Design review of a minibinder against a Clostridium sigma-24 subunit

The target was the ECF subfamily RNA polymerase sigma-24 subunit from Clostridium.

Target sequence: MNIEKLVKKATKGNKDAFVELMKIYERDMYNLTRYMLGNNEATYDVVQDTILTVYEKISTLKNPSSFKSWLLKIVVNKSKSELSKQNKIIYLENSIEIPIIDKDLEKIELMSLVSNLPDDFKSVIILFYFNDLSYKEISEILDIPEGTVKSRLFRGKEILHKIIYMEEDKANGKG

Starting binder sequence: PLEYFLDLFFRALERYERLIERLKSDDPDPESREEREKLIKRYGKRIKRFQKVIDDFEEEEEKKQ

Predicted starting complex, target first:
């Protein structure tokens, strides 16, 4: 599948190409949002708003090869806005399902551990390891210097190592 | 594939309509009233945006007929 061809068509108004792009990135949008927010209702809202925003603005995308990072920046910005409102959010649905969940058990377990990281470390870990973005792309998405991306990745990995080590100690009966 | 995505948009639109109705019919405590009104306005804007997308897609499908 040639994603750049789909992006070029979608930027010119092709609705079938737009739909196909959203299907390709649906999992990435839901996973990134879910691990930033930790709530299914808020995740659903952010992803739906993202899809609307992409539809409305995809014609402004200048470089088709930048689509993935451009899309994920929209997700991050909307997720951060939602996080800043969490104490004021009124949740009305307690059982909404989000449409796509990764079925790889090791990846699911790792992402659960990542969801427990402080927000600054969580974002860089997800973008780097789960979305395969460069330090430069992450720097641009998060509006932080590349040096900060590197230090947050290092620190986030340290925290994950400690969490994993402590969970293994509990499983081995060192209570 | 296009009908599947339109169905997702219709489901989203119906959800926001239900949430607005619930926000309006609940007995709000004074502490949350302002936030409830903000949510109603936000969801109303989303309904309009989703309706426009649905209309655009349906209009294109009619031209293909």
């Amino acid at each position: 599948m040639n994603i750049e061809k789909l992006v070029k068509k979608a930027t010119k108004g092709n609705k079938d190409a737009f739909v196909e792009l959203m299907k390709i990135y649906e999992r990435d949008m839901y996973n990134l949002t879910r691990y930033m927010l930790g709530n299914n209702e808020a995740t659903y809202d952010v992803v739906q708003d993202t899809i609307l925003t992409v539809y409305e603005k995809i014609s402004t995308l200048k470089n088709p090869s930048s689509f993935k990072s451009w899309l994920l920046k929209i997700v991050v910005n909307k997720s951060k806005s939602e996080l800043s409102k969490q104490n004021k959010i009124i949740y009305l649905e307690n059982s909404i399902e989000i449409p796509i969940i990764d079925k790889d058990l090791e990846k699911i377990e790792l992402m659960s551990l990542v969801s427990n990281l402080p927000d600054d470390f969580k974002s860089v870990i997800i973008l780097f390891y789960f979305n395969d973005l460069s330090y430069k792309e992450i720097s641009e998405i998060l509006d932080i210097p590349e040096g900060t991306v590197k230090s947050r990745l290092f620190r986030g990995k340290e925290i994950l190592h400690k969490i994993i080590y402590m969970e293994e100690d509990k499983a081995n009966g060192k209570g | 594939p296009l009908e599947y995505f339109l169905d997702l948009f219709f489901r989203a639109l119906e959800r926001y309509e239900r949430l607005i109705e619930r926000l309006k019919s609940d007995d709000p405590d004074p502490e949350s009233r302002e936030e409830r009104e903000k949510l109603i306005k936000r969801y109303g804007k989303r309904i309009k945006r989703f309706q426009k997308v649905i209309d655009d897609f349906e209009e294109e499908e009619e031209k293909k007929q």

All structures and judgments of binding here were computed predictions, and none was checked by experiment.

1. The swap R46N replaced an arginine on the binder's second helix that lay against target D49. Predicted affinity fell sharply, and the starting design remained the running best. The mutant could not be placed reliably on the target, leaving no new contacts to read. A short, neutral side chain may have served this acidic patch poorly, at least in the starting design.

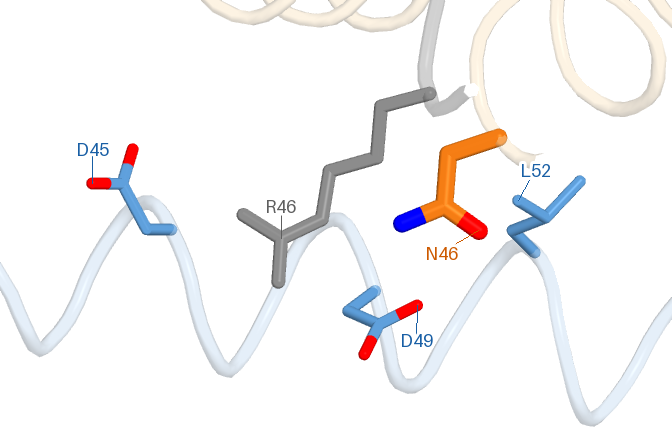
R46N beside target D45, D49 and L52, with the old side chain in gray, the new one in orange and target residues in blue. The close-ups each come from a single predicted structure, whose polar contacts are dashed; the text follows the consensus of the predictions, so the two can differ.

2. R49Y changed a second-helix arginine that formed salt bridges with target D49 and E56, hydrogen bonded to T53 and rested on L52. This mutant was far inferior by the score and was dropped. No credible complex emerged, plausibly because tyrosine, though able to pack and hydrogen bond, had no positive charge to offer the two acids.

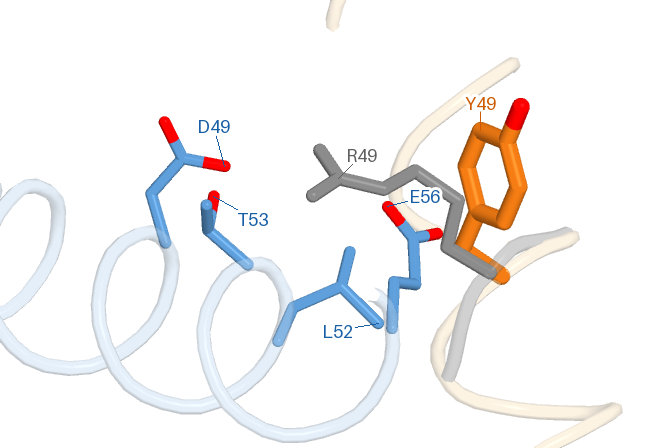
R49Y with target D49, L52, T53 and E56.

3. R49M put methionine in place of the same arginine, the one bridging target D49 and E56. Predicted affinity fell far below that of the running best, and the binding geometry became uncertain. Methionine is long and flexible but uncharged, so both swaps at this position suggested a need for arginine's charged, hydrogen-bonding tip.

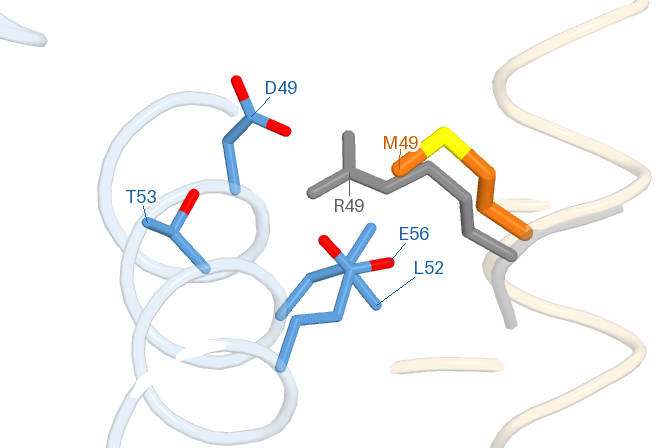
R49M among target D49, L52, T53 and E56.

4. Farther along the second helix, D56N altered an aspartate that hydrogen bonded to target Y55. By the score, the mutant was greatly inferior, and it had no dependable bound structure. Since asparagine nearly matches aspartate in shape, the missing negative charge was a likely cause: a carboxylate is a strong acceptor for a tyrosine hydroxyl, and target K15 lay nearby.

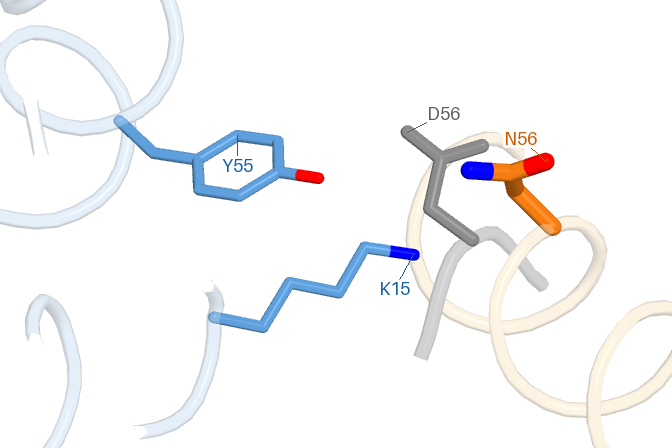
D56N near target K15 and Y55.

5. R22L+D56T changed both helices. Binder R22, on the first, touched target L92 and hydrogen bonded to its backbone, while binder D56 bonded to target Y55. A large fall in predicted affinity ruled the pair out. No trustworthy arrangement was found. Losing the acid at position 56 may again have mattered, but the two swaps could not be separated.

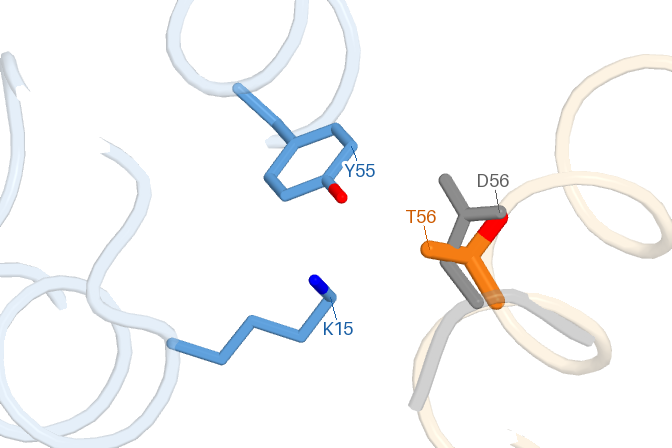
D56T alongside target K15 and Y55.

6. A12L+L19A redistributed bulk along the first helix, where A12 grazed target Y44 and Q48, and L19 lay against target L92 and E93. The mutant was far inferior to the running best by the score, and its position on the target was unresolved. Crowding at position 12, lost packing at position 19, or both could have been responsible.

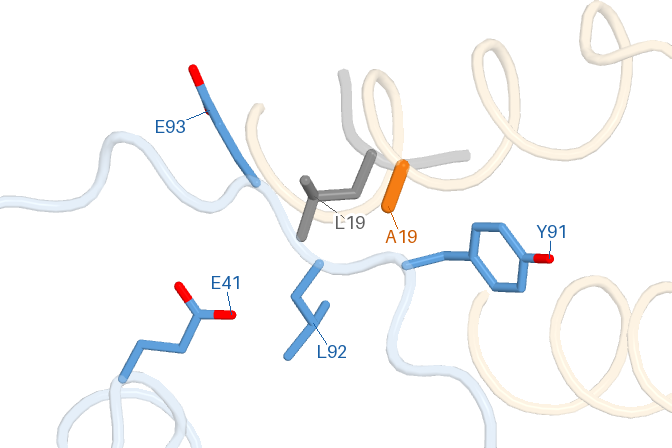
L19A with target E41, Y91, L92 and E93.

7. F5V exchanged a first-helix phenylalanine that contacted the hydrophobic target residues V19, M22 and I51. Predicted affinity rose, and this mutant became the running best. V5 settled against target F18 and V19, while binder Y4 gained packing with target V19 and E26 and a hydrogen bond to E26. Binder R15 lost its contacts with target E41 and I96, and binder Y16 its bond to target D45. The smaller side chain probably let the start of the helix seat better.

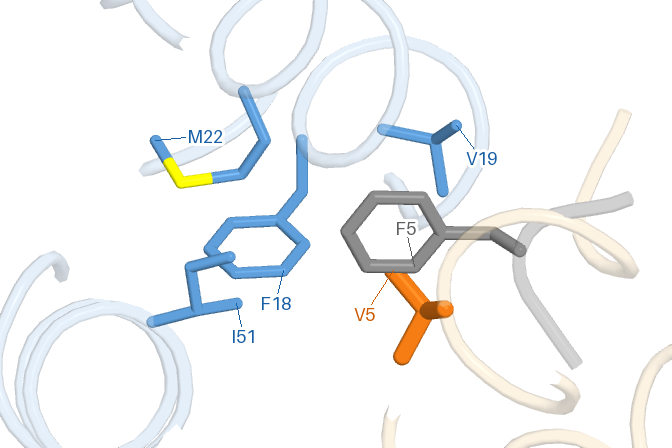
F5V amid target F18, V19, M22 and I51.

8. P1D+L39Y replaced the binder's N-terminal proline, which brushed target V19 and K23, and a second-helix leucine in marginal contact with target I90. The pair proved superior by the score and was carried forward. Y39 leaned on target I89, D1 only skimmed target D16, V19 and K23, and binder L23 lost contact with target I90. Either the aromatic packing or an acid at the helix's N-terminal end could have helped.

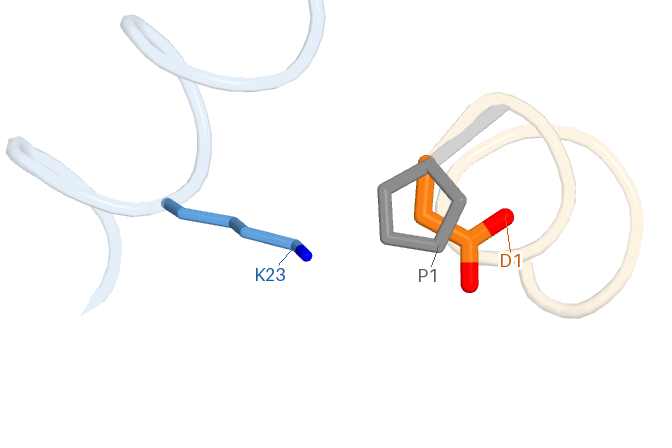
P1D next to target K23.

9. Y4W+R15K involved two first-helix residues. Y4 lay across target V19, K23 and E26, hydrogen bonding to E26, and R15 formed a salt bridge with target D45. Predicted affinity fell steeply, so neither swap was kept. The lysine preserved the salt bridge, and W4 added target M22 but gave up the hydrogen bond. Binder L2, V5 and Y39 lost their respective contacts with target D16, F18 and I89, suggesting a broader shift in fit.

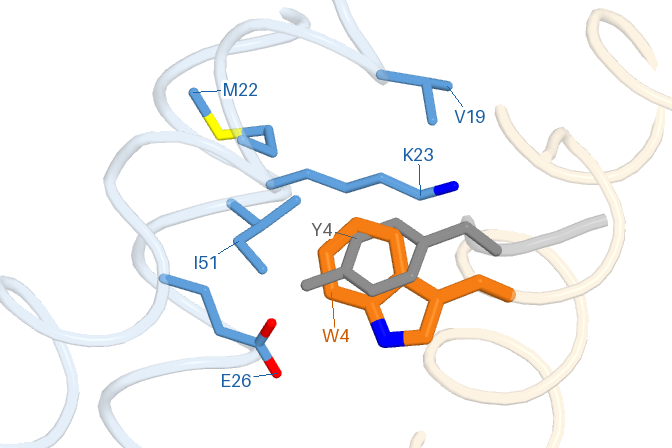
Y4W with target V19, M22, K23, E26 and I51.

10. Y4W alone replaced the tyrosine bonded to target E26. This mutant was inferior to the running best by the score. W4 again reached target M22 without making the hydrogen bond, and binder V5 left target F18, perhaps displaced by the larger ring. The milder loss implied that R15K had added to the damage in mutant 9, despite its intact salt bridge.

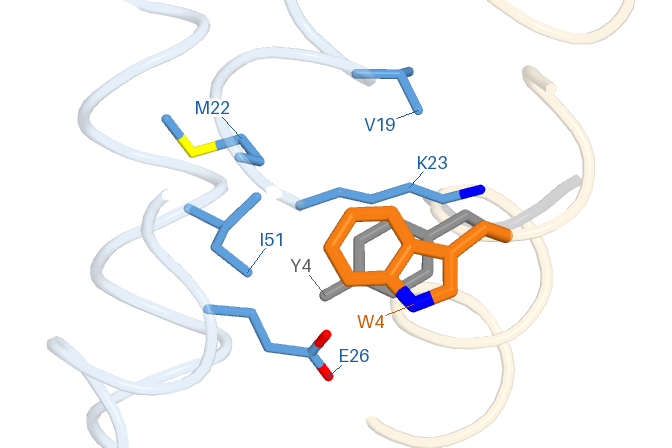
Y4W beside target V19, M22, K23 and E26.

11. L2E+V53A changed a first-helix leucine resting on target K15 and D16 and a second-helix valine resting on target L52 and Y55. Predicted affinity fell, and the running best stood. E2 merely grazed target V19, and A53 retained only target Y55. Binder Y4 also lost target V19, although binder V5 gained target M22 and binder Y16 bonded to target D49. Reduced hydrophobic cover was a plausible cause, as was placing an acid near target D16.

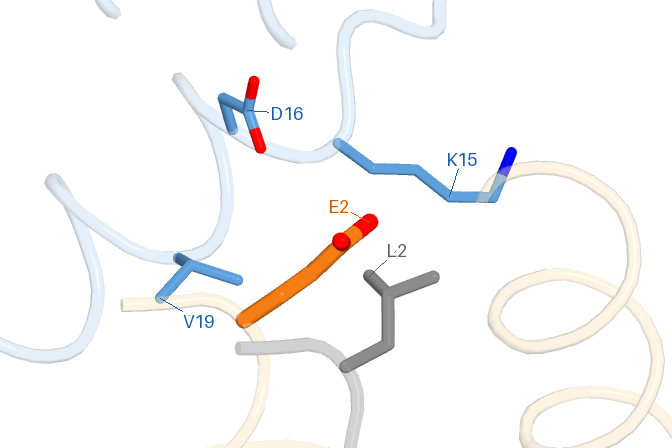
L2E near target K15, D16 and V19.

12. F9I+F57W exchanged a phenylalanine on each helix: F9 sat against target I51 and L52, and F57 against target K15, F18, V19 and Y55. The result was far inferior by the score and was discarded. With no reliable complex to inspect, the cause stayed open, but these hydrophobic sites may have needed the size and flat shape of phenylalanine.

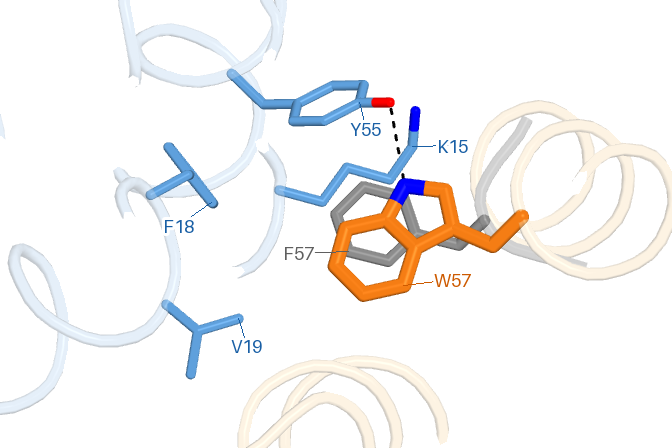
F57W among target K15, F18, V19 and Y55.

13. E35D+F57V shortened two second-helix residues. E35 scarcely reached target K88, whereas F57 covered the target patch around F18 and Y55. Predicted affinity fell heavily, and the mutant found no convincing placement. Losing the well-packed ring seemed the likelier cause, although neither this mutant nor the previous one isolated position 57.

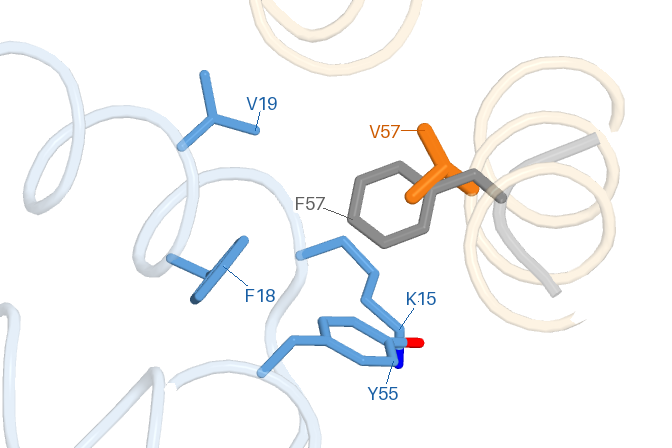
F57V with target K15, F18, V19 and Y55.

14. R11D+A12L altered neighbors on the first helix. R11 lightly touched target Y44 and Q48, and A12 fitted against Q48. The mutant was much inferior by the score, and its bound structure was uncertain. Both mutants containing A12L fared badly, hinting at limited room, but a new acid near target D45 and D49 could also have been repelled.

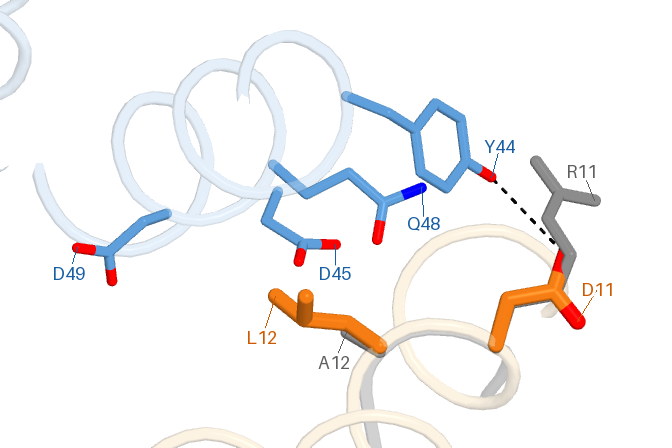
R11D+A12L beside target Y44, D45, Q48 and D49.

15. L6I+D56E changed a first-helix leucine with no lasting target contact and the second-helix aspartate that by then engaged both target K15, through a salt bridge, and target Y55. Predicted affinity rose, making this the running best. Binder E56 kept the hydrogen bond to Y55 but not the bridge. Binder Y16 gained a hydrogen bond to target D49, and binder R42 no longer sat close to the like-charged target K85. A small repositioning may have explained the gain, though neither swap could be credited alone.

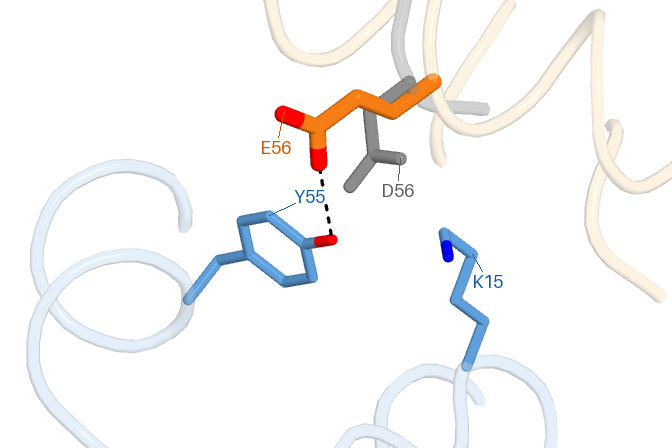
D56E with target K15 and Y55.

16. Y4W+R33K replaced the tyrosine spanning target V19, K23 and E26, along with a second-helix arginine that made no consistent target contact. Predicted affinity was essentially unchanged, and the swaps were not adopted. W4 traded target E26 for M22, while K33 stayed off the interface. Unlike in mutants 9 and 10, binder V5 held on to target F18, which may have made tryptophan tolerable.

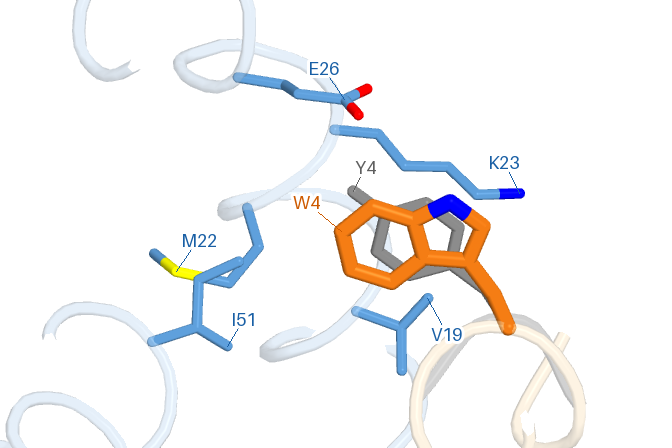
Y4W among target V19, M22, K23 and E26.

17. Y4P+K64Y changed opposite ends of the binder sequence, where Y4 contacted target V19, K23 and E26 and K64 formed a salt bridge with target D16. The mutant was inferior by the score and was set aside. P4 only brushed target K23, Y64 made no stable contact, and binder V5 lost target F18. Binder D1 gained a backbone hydrogen bond to target D16, and binder E35 a salt bridge to target K88, though binder K38 also approached that positive charge. The lost packing and charge pairing probably outweighed these gains.

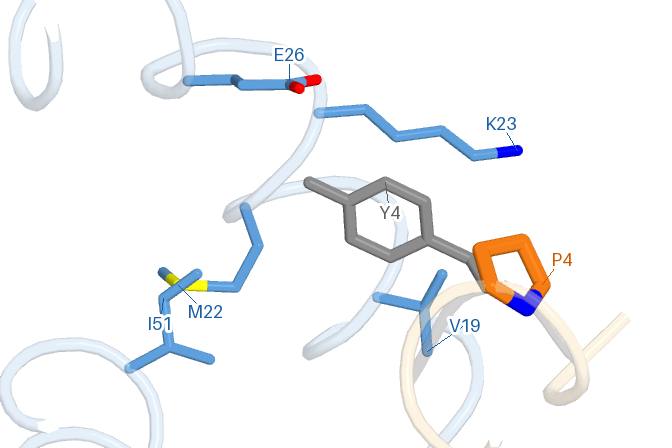
Y4P near target V19, M22, K23 and E26.

18. Y4W was made alone in the running best from mutant 15, again replacing the tyrosine bonded to target E26. The two designs were about level by the score, so tyrosine stayed. W4 lay on target V19, M22 and K23, and binder E35 picked up target K88. As in mutant 16, packing against M22 may have offset the loss of E26.

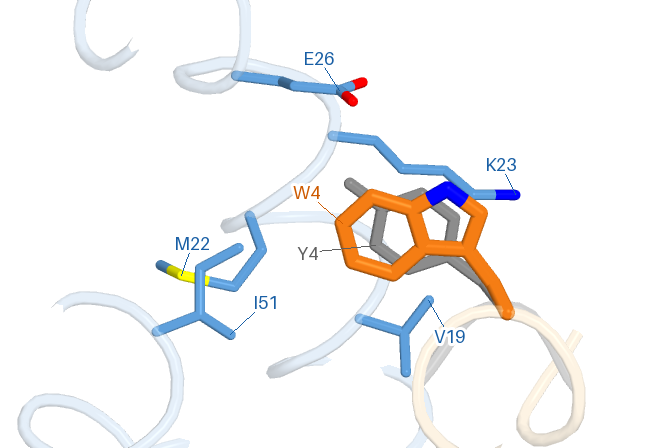
Y4W alongside target V19, M22, K23, E26 and I51.

19. R46T replaced the second-helix arginine that now formed a salt bridge with target D49. Predicted affinity held about steady, and the running best was retained. T46 made no persistent contact, and binder F50 lost target Q48. However, binder R15 gained a salt bridge to target D49 and hydrogen bonds to target Q48 and the D45 backbone. That compensation may explain the contrast with R46N, although both the replacement and the surrounding design differed.

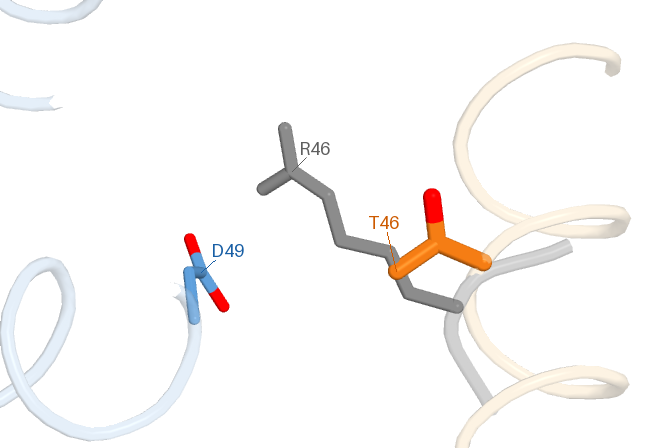
R46T next to target D49.

The best design overall was mutant 15, which carried P1D+F5V+L6I+L39Y+D56E. It was far superior to the start by the score, and its interface was predicted with confidence.

Final binder sequence: DLEYVIDLFFRALERYERLIERLKSDDPDPESREEREKYIKRYGKRIKRFQKVIDEFEEEEEKKQ

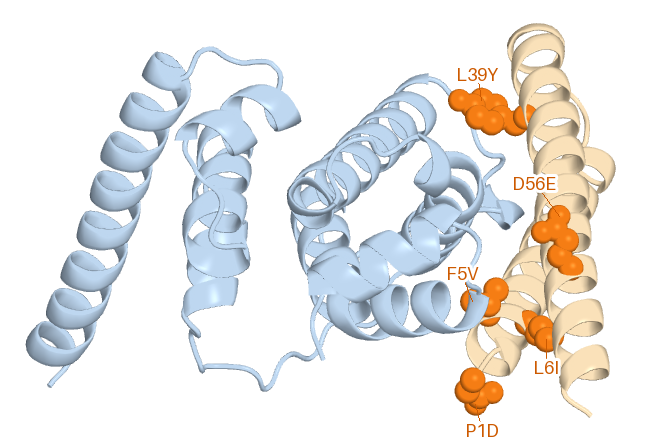
The whole final complex, with the target in pale blue, the binder in pale orange and the side chains that differ from the start as orange spheres.

The predictions favored a binder that covered target F18, V19, I51, L52 and Y55 with closely fitted hydrophobic side chains. Binder V5, L8, F9, F50, V53 and F57 supplied that surface, with L2 and Y4 at its edge. Valine in place of phenylalanine at position 5 was the only gain traced to a single swap. Position 4 suited an aromatic residue, with tryptophan at best matching tyrosine.

Around that core, the predictions favored complementary charge. Binder R15, R46 and R49 faced target D45, D49 and E56, respectively, although R46 appeared dispensable when R15 could take over D49. Binder position 56 favored an acid bonded to target Y55, while binder Y16 bonded to target D49 and binder K64 paired with target D16.

The clearest changes to avoid, by these predictions, were neutral replacements at binder positions 49 and 56. Evidence from paired swaps also argued, less firmly, against lysine at 15, added bulk at 12, an acid at 2, proline at 4, trimming V53, and replacing F9 or F57.